The target is a DNA-binding helix-turn-helix protein from Pachyviridae.

Target sequence: MAQTYIDHTETEQEIIMQFADYVSERMQNLGITQGFISRETGISQGDISKIIRGLKRPSIVTASRILKAINSEINFNAKR

Starting nanobody, numbered sequentially along its chain: EVQLVESGGGLVQAGGSLRLSCVASGINFRTALLAWYRQPPGNERDWVATIGYRATIYADSVKGRFTVSRDNAKNTLYLQMNSLEPEDTATYYCWDDSHEIWGQGTLVTVSS

The two are predicted to dock like this:
Amino acid sequence: MAQTYIDHTETEQEIIMQFADYVSERMQNLGITQGFISRETGISQGDISKIIRGLKRPSIVTASRILKAINSEINFNAKR
Amino acid sequence: EVQLVESGGGLVQAGGSLRLSCVASGINFRTALLAWYRQPPGNERDWVATIGYRATIYADSVKGRFTVSRDNAKNTLYLQMNSLEPEDTATYYCWDDSHEIWGQGTLVTVSS
């Protein structure tokens, strides 16, 4: 039996950190700051800071808006 | 065909000004994430500025002296360079993030 509650929580944090790491890497490559993303999206800089540090879970819509500001998008792929 | 063409470079005295242009073709210019980079002689390319749909960000070394703008009607990205210093001597390139391409570059030489 899987530890569904614990695994779910760890899986959520892993996804949040994967997103945060991707955004941070794109920011570094383009010289983009959290302030730039805030101005592009209208999301507060405090919220962007928390999301990028893995302290706040963005909604899928919020994540999409952040990604658009760094010229990126969400893609969905079926497994096998 | 996607193409970026920089122009406006030249020789200028320290303290002077130049305006660089980058004419883009084959891209969705209005929504493009564009950047300026520069390569000093014998050195690697350094990031200068990035312009998005609403926001612009500059490297600390050029803040207050350089301004990026775009003219969507002419598909042209500009770099206004004021208070030029000899350390600004470089070949300047524009960059289109979506297609990951550079222009050919335009040389700026700042004499003391």

All structures and outcomes described here are computational predictions, untested by experiment.

## Candidate 1

With L33N+T50L+Y53W, the binder is predicted to fall far short of the starting design, which serves as the reference until a candidate surpasses it. In the reference, binder Leu33 rests against target Ile70 and Asn71, Thr50 hydrogen-bonds to the backbone of target Leu30, and the Tyr53 backbone bonds to target Glu40. The candidate cannot be placed reliably on the target. Lost nonpolar packing at position 33 or the missing hydroxyl at 50 may contribute, but their effects cannot be separated.

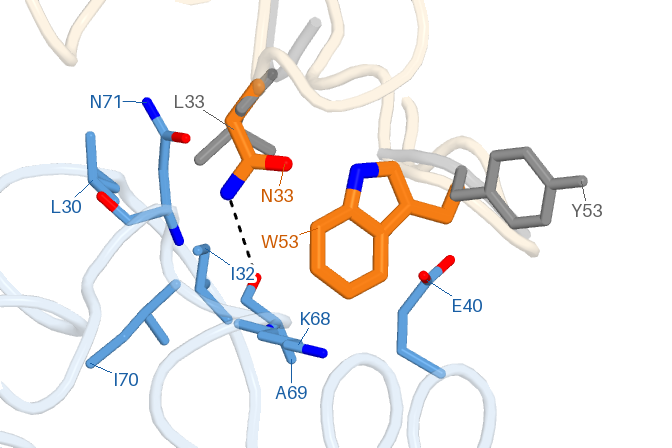
L33N and Y53W near target Glu40, Ile70 and Asn71, with old side chains gray, new ones orange and target residues blue. In every panel, a dashed line is a polar contact in that particular model; the description keeps to bonds found in a majority of the models.

## Candidate 2

After T50L+G52S+I57L, the binder is expected to lose affinity relative to the reference. Binder Gly52 originally grazes target Phe36 and Glu40, while Ile57 lies against target Thr33 and Phe36. No dependable binding mode emerges for the candidate. Leucine again removes the Thr50 hydroxyl, and serine may crowd a space suited to glycine.

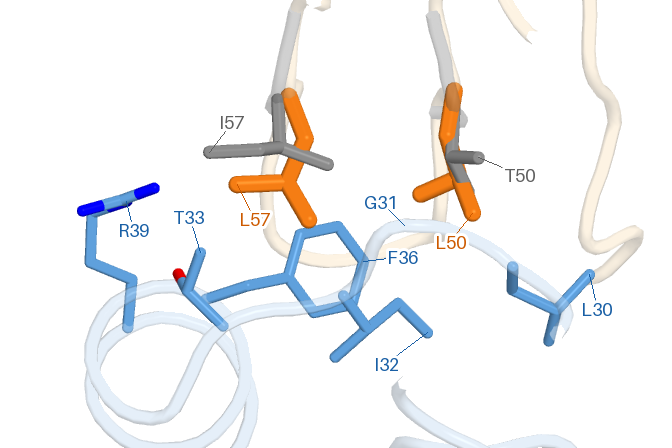
I57L and T50L on the reference pose, near target Leu30, Thr33 and Phe36.

## Candidate 3

Introduced into this binder, G52D+A55N+D97N is a large setback for predicted binding. In the reference, binder Ala55 sits against target Phe36 and Glu40, and Asp97 makes a salt bridge to target Arg26, touches Leu30 and hydrogen-bonds to Asn71. The new arrangement is uncertain, but Asn97 lacks the charge for that bridge, and Asp52 could repel target Glu40.

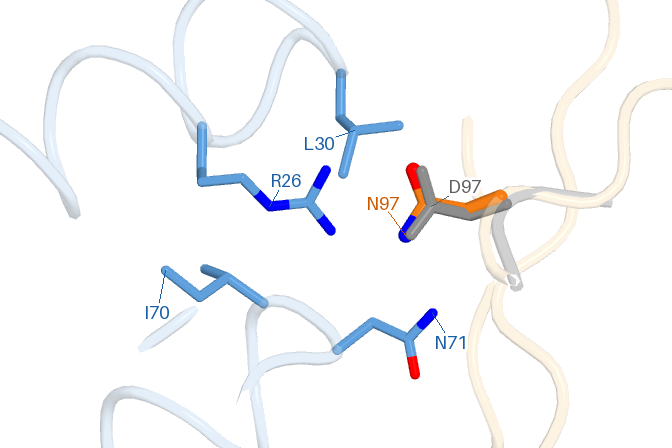
D97N on the reference pose, near target Arg26, Leu30 and Asn71.

## Candidate 4

As a result of R54E, predicted affinity is essentially neither gained nor lost, and the reference stands. Binder Arg54 leans on target Glu40 and hydrogen-bonds to its backbone. Glu54 gives up these contacts but keeps the bond from its own backbone to Glu40, suggesting that the arginine side chain adds little.

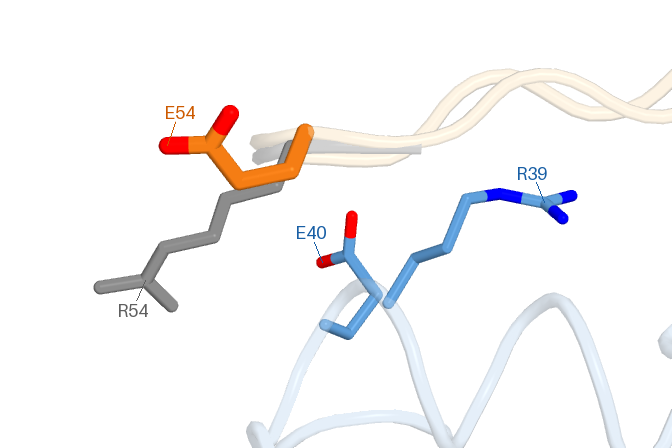
R54E beside target Arg39 and Glu40.

## Candidate 5

In sum, L33Y is predicted to be neutral and is not carried forward. Tyrosine exchanges leucine's contact with target Ile70 for Phe36 and Ala69, still touches Asn71, and hydrogen-bonds to the backbones of Lys68 and Ala69. The new bonds may only repay the cost of removing water from the hydroxyl.

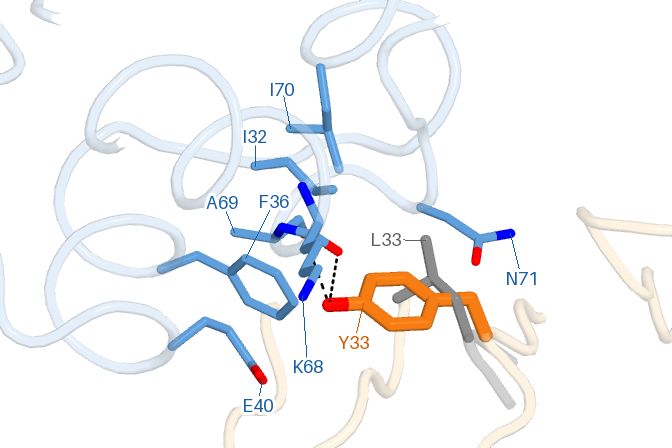
L33Y among target Phe36, Lys68, Ala69, Ile70 and Asn71.

## Candidate 6

With L33I+I57S+E100R, the binder is predicted to outperform the reference and takes its place. Ile33 preserves the packing against target Ile70 and Asn71. Ser57 trades contact with target Thr33 and Phe36 for a hydrogen bond to the Gly31 backbone. Binder Glu100 had no stable partner, whereas Arg100 approaches target Arg26, a potentially repulsive pairing. Elsewhere, binder Thr50 gains packing against target Phe36, and Arg54 stops leaning on target Glu40. The new bond and packing may outweigh the repulsion, although no mutation can be credited alone.

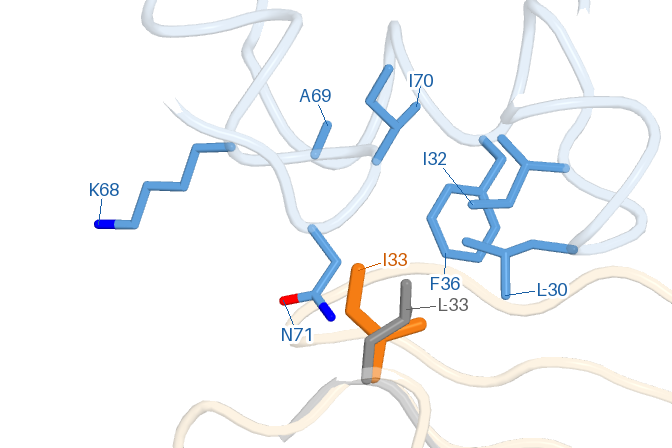
L33I near target Leu30, Ile70 and Asn71.

## Candidate 7

After I33K+S57R, the binder shows a large loss in computed affinity against the new reference. The mutations replace the residues that meet target Ile70, Asn71 and Gly31, and the complex is no longer well defined. Lysine plausibly brings charge into a largely nonpolar patch, while arginine may be too long for the place serine occupies.

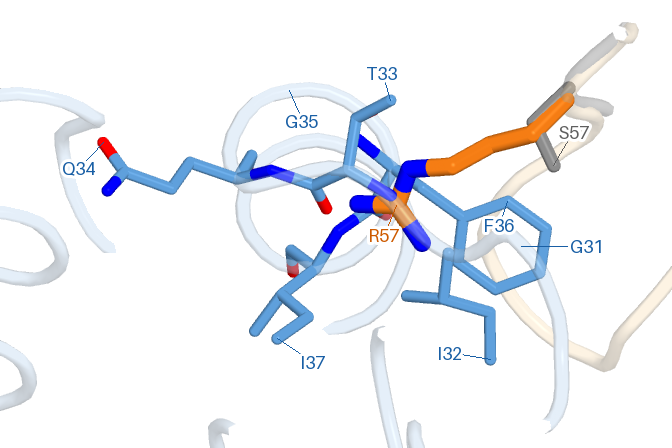
S57R on the reference pose, near target Gly31, Thr33 and Phe36.

## Candidate 8

Introduced together, A32S+R54I is a large improvement for predicted binding and gives the new reference. Binder Ala32 had no lasting contact, and Ser32 only brushes target Asn71. Ile54 loses arginine's bond to the target Glu40 backbone, keeps its own backbone bond, and lies against Arg39 and Glu40. Binder Ile33 also reaches target Leu30. Isoleucine may suit the aliphatic stems of the charged target residues, though a contribution from Ser32 cannot be excluded.

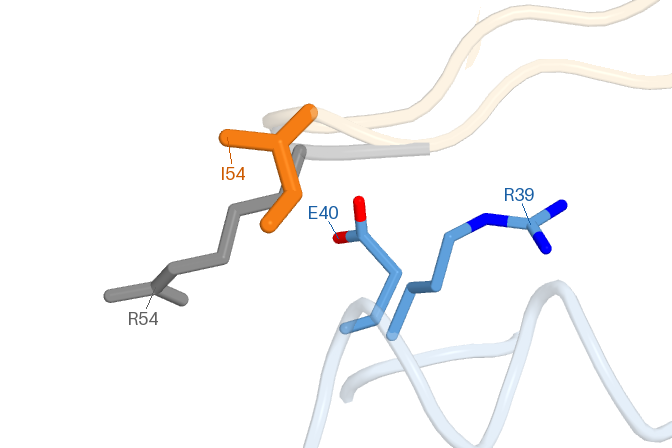
R54I beside target Arg39 and Glu40.

## Candidate 9

As a result of Y53R, predicted affinity is gained, and this candidate becomes the reference. Binder Tyr53 bonds to target Glu40 through its backbone alone. Arg53 retains that interaction and adds a hydrogen bond to the Glu40 backbone. This bond, perhaps helped by positive charge near the glutamate, is a likely source of the gain.

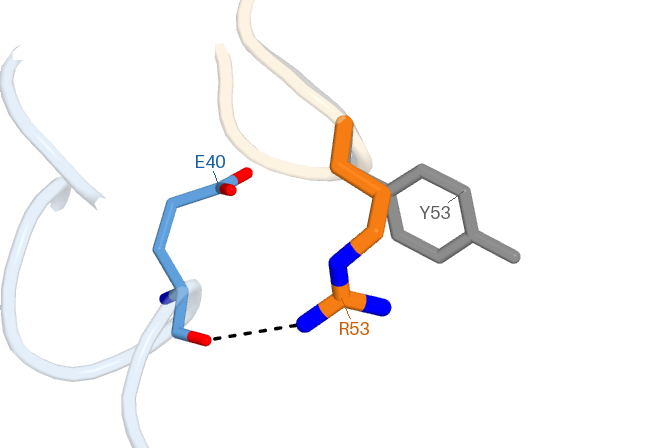
Y53R beside target Glu40.

## Candidate 10

Overall, S98E is a predicted setback. Binder Ser98 hydrogen-bonds to target Asn71, whereas Glu98 makes only glancing contact. The short hydroxyl side chain appears to fit a geometry that the longer carboxylate cannot reproduce.

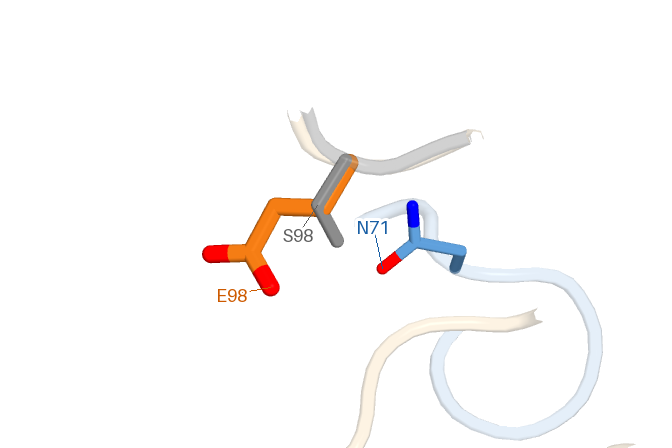
S98E beside target Asn71.

## Candidate 11

Carrying G52D+D97S, the binder is predicted to perform far below the reference. No reliable placement is found. Serine cannot replace the salt bridge from binder Asp97 to target Arg26, and Asp52 again introduces negative charge where glycine skims target Phe36 and Glu40. Either could account for the loss.

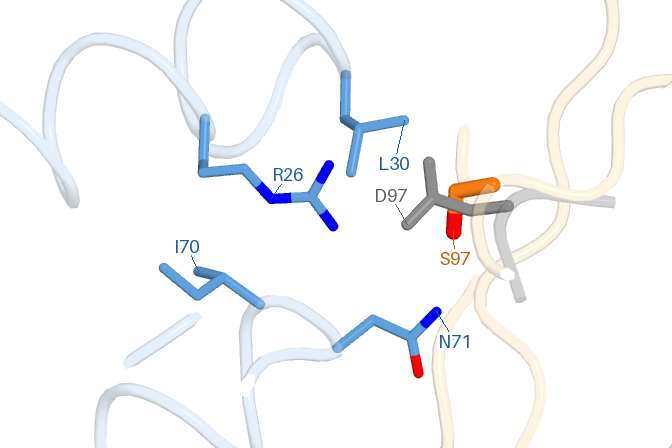
D97S on the reference pose, near target Arg26, Leu30 and Asn71.

## Candidate 12

After D97F, the binder is expected to have far lower affinity than the reference. This mutation alone leaves the binding mode unresolved, isolating the sensitivity of position 97. Phenylalanine might suit target Leu30, but its ring can neither pair with Arg26 nor hydrogen-bond to Asn71 as aspartate does, and its bulk may also interfere.

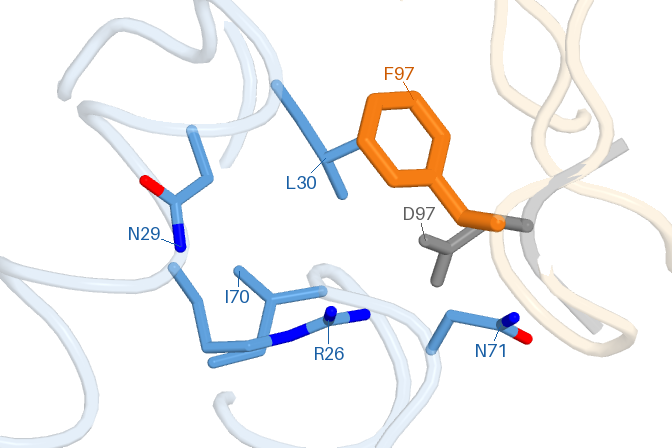
D97F on the reference pose, near target Arg26, Leu30 and Asn71.

## Candidate 13

Introduced alone, A55D is a large setback for modelled binding. Asp55 keeps alanine's contacts with target Phe36 and Glu40 and adds packing and a salt bridge with Arg39, while binder Thr50 loses contact with target Phe36. These contacts do not readily explain so large a loss. Confining a carboxylate beside Phe36 and the like-charged Glu40 may cost more than the bridge returns.

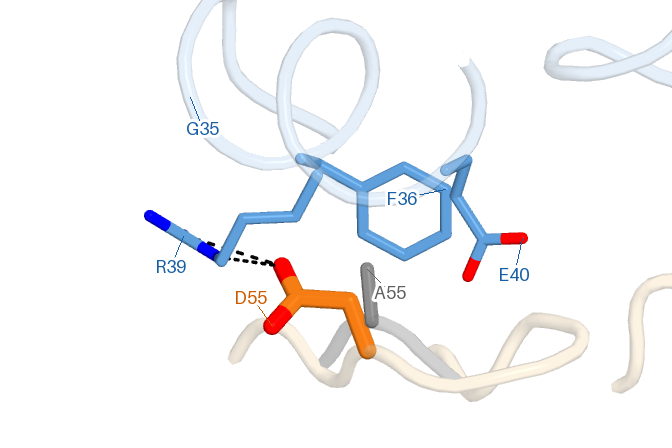
A55D among target Phe36, Arg39 and Glu40.

## Candidate 14

As a result of G52D+R53E+I54Y, predicted affinity falls sharply. In the reference, this binder loop hydrogen-bonds to target Glu40 and sets Ile54 against target Arg39, but the candidate has no trustworthy pose. Repulsion between the new carboxylates and Glu40 is a reasonable explanation, with the effect of tyrosine unknown.

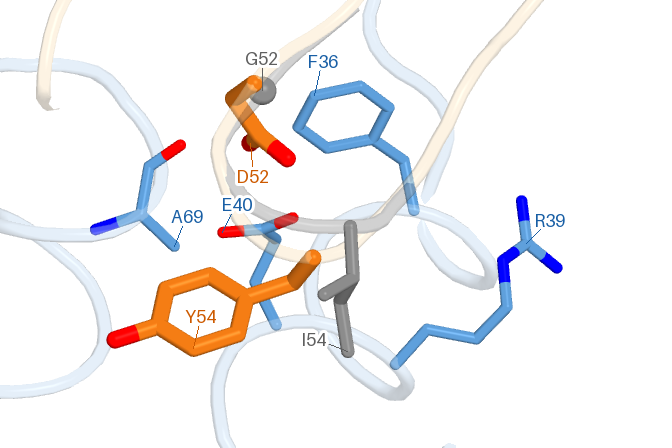
I54Y and G52D on the reference pose, near target Phe36, Arg39 and Glu40.

## Candidate 15

Taken together, I54R+W95I is a major predicted setback. It replaces binder Ile54, which rests on target Arg39, and Trp95, which only grazes target Leu30, and leaves the complex poorly defined. Arg54 permits a defined interface in earlier designs, so Trp95 may matter more than its contact suggests, perhaps by supporting the CDR3 loop. Reversing R54I may also contribute.

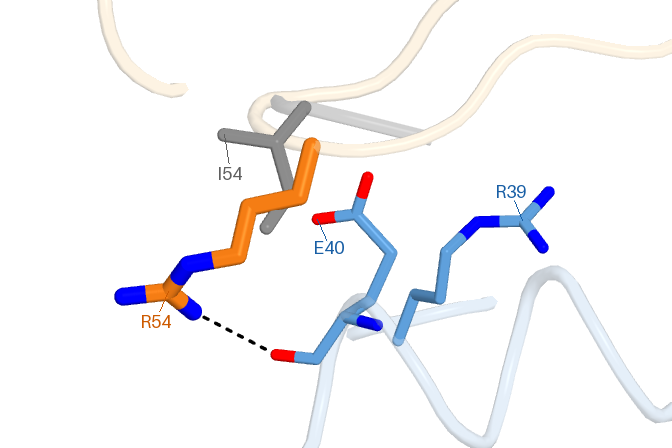
I54R beside target Arg39 and Glu40.

## Candidate 16

With I33L+R53I+A55T, the binder is predicted to underperform the reference by a wide margin. Leu33 keeps target Ile70 and Asn71 but exchanges Leu30 for Phe36. Ile53 loses arginine's bond to the target Glu40 backbone, while Thr55 adds contact with target Arg39 and a hydrogen bond to Glu40. The losses may outweigh these additions, or the branched threonine may fit poorly.

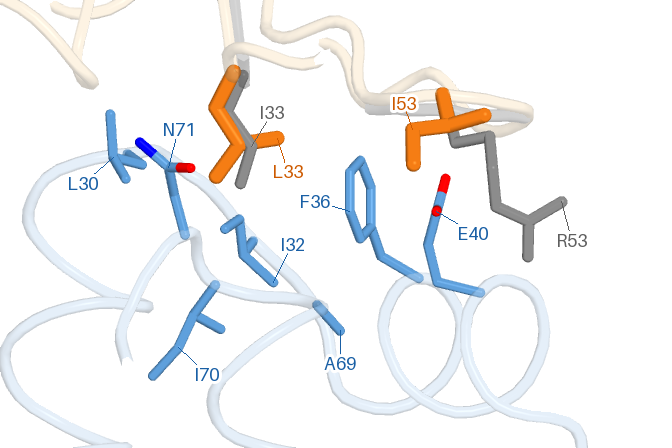
I33L and R53I near target Leu30, Phe36, Glu40 and Ile70.

## Candidate 17

After I33A+S57F, the binder shows a large loss in computed affinity relative to the reference. Its position on the target becomes uncertain. Alanine is probably too short to span target Leu30, Ile70 and Asn71 as isoleucine does, and phenylalanine puts a bulky ring where serine bonds to the target Gly31 backbone.

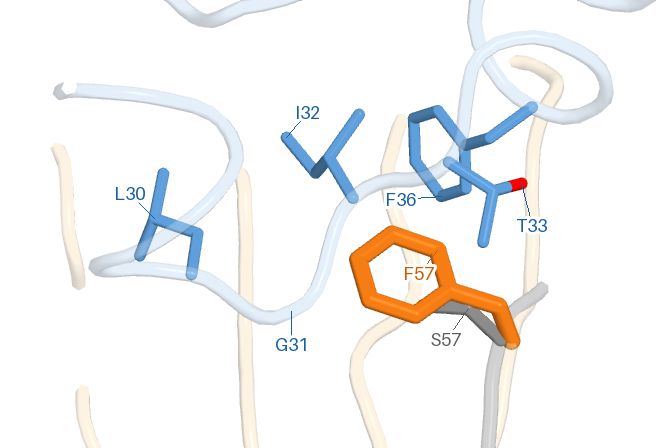
S57F on the reference pose, near target Gly31, Thr33 and Phe36.

## What the predictions favor

The best design is candidate 9, which carries A32S+L33I+Y53R+R54I+I57S+E100R. Its interface is modelled with confidence, and it is predicted to bind far better than the starting nanobody.

Final sequence: EVQLVESGGGLVQAGGSLRLSCVASGINFRTSILAWYRQPPGNERDWVATIGRIATSYADSVKGRFTVSRDNAKNTLYLQMNSLEPEDTATYYCWDDSHRIWGQGTLVTVSS

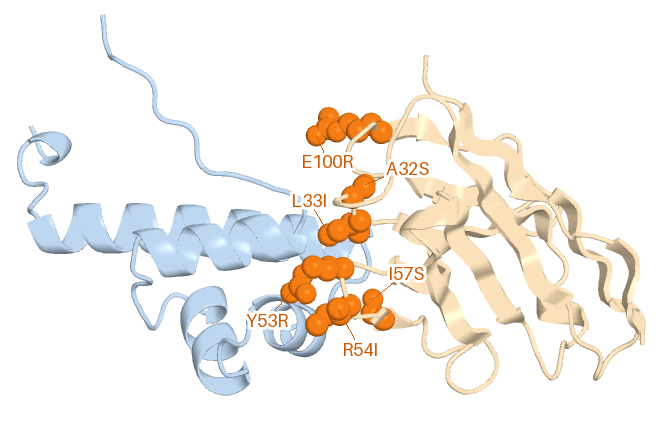
The final complex, with the target pale blue, the binder pale orange and side chains that differ from the start as orange spheres.

The predictions favor a CDR2 loop whose backbone at positions 53 to 55 hydrogen-bonds to target Glu40. Single mutations support arginine over tyrosine at 53 and a small alanine over aspartate at 55. In CDR3, they support aspartate at 97, paired with target Arg26 and Asn71, and a short hydrogen-bonding serine at 98.

Combined mutations point less directly to isoleucine at 33 against target Leu30 and Ile70, isoleucine at 54 against Arg39, and serine at 57 beside Gly31. They also argue for retaining binder Thr50, Gly52 and Trp95. The binder's framework residues Tyr37 and Trp47 bond to the backbones of target Asn29 and Leu30, respectively, but are never varied.

The predictions disfavor acidic residues at binder positions 55 and 98, and probably 52, although glutamate is tolerated in place of Arg54. Every replacement of Asp97 fares poorly, as do the combinations that put asparagine, lysine or alanine at 33, or leucine, arginine or phenylalanine at 57. Added contacts alone are an unreliable guide, since even a new salt bridge can accompany much weaker predicted binding.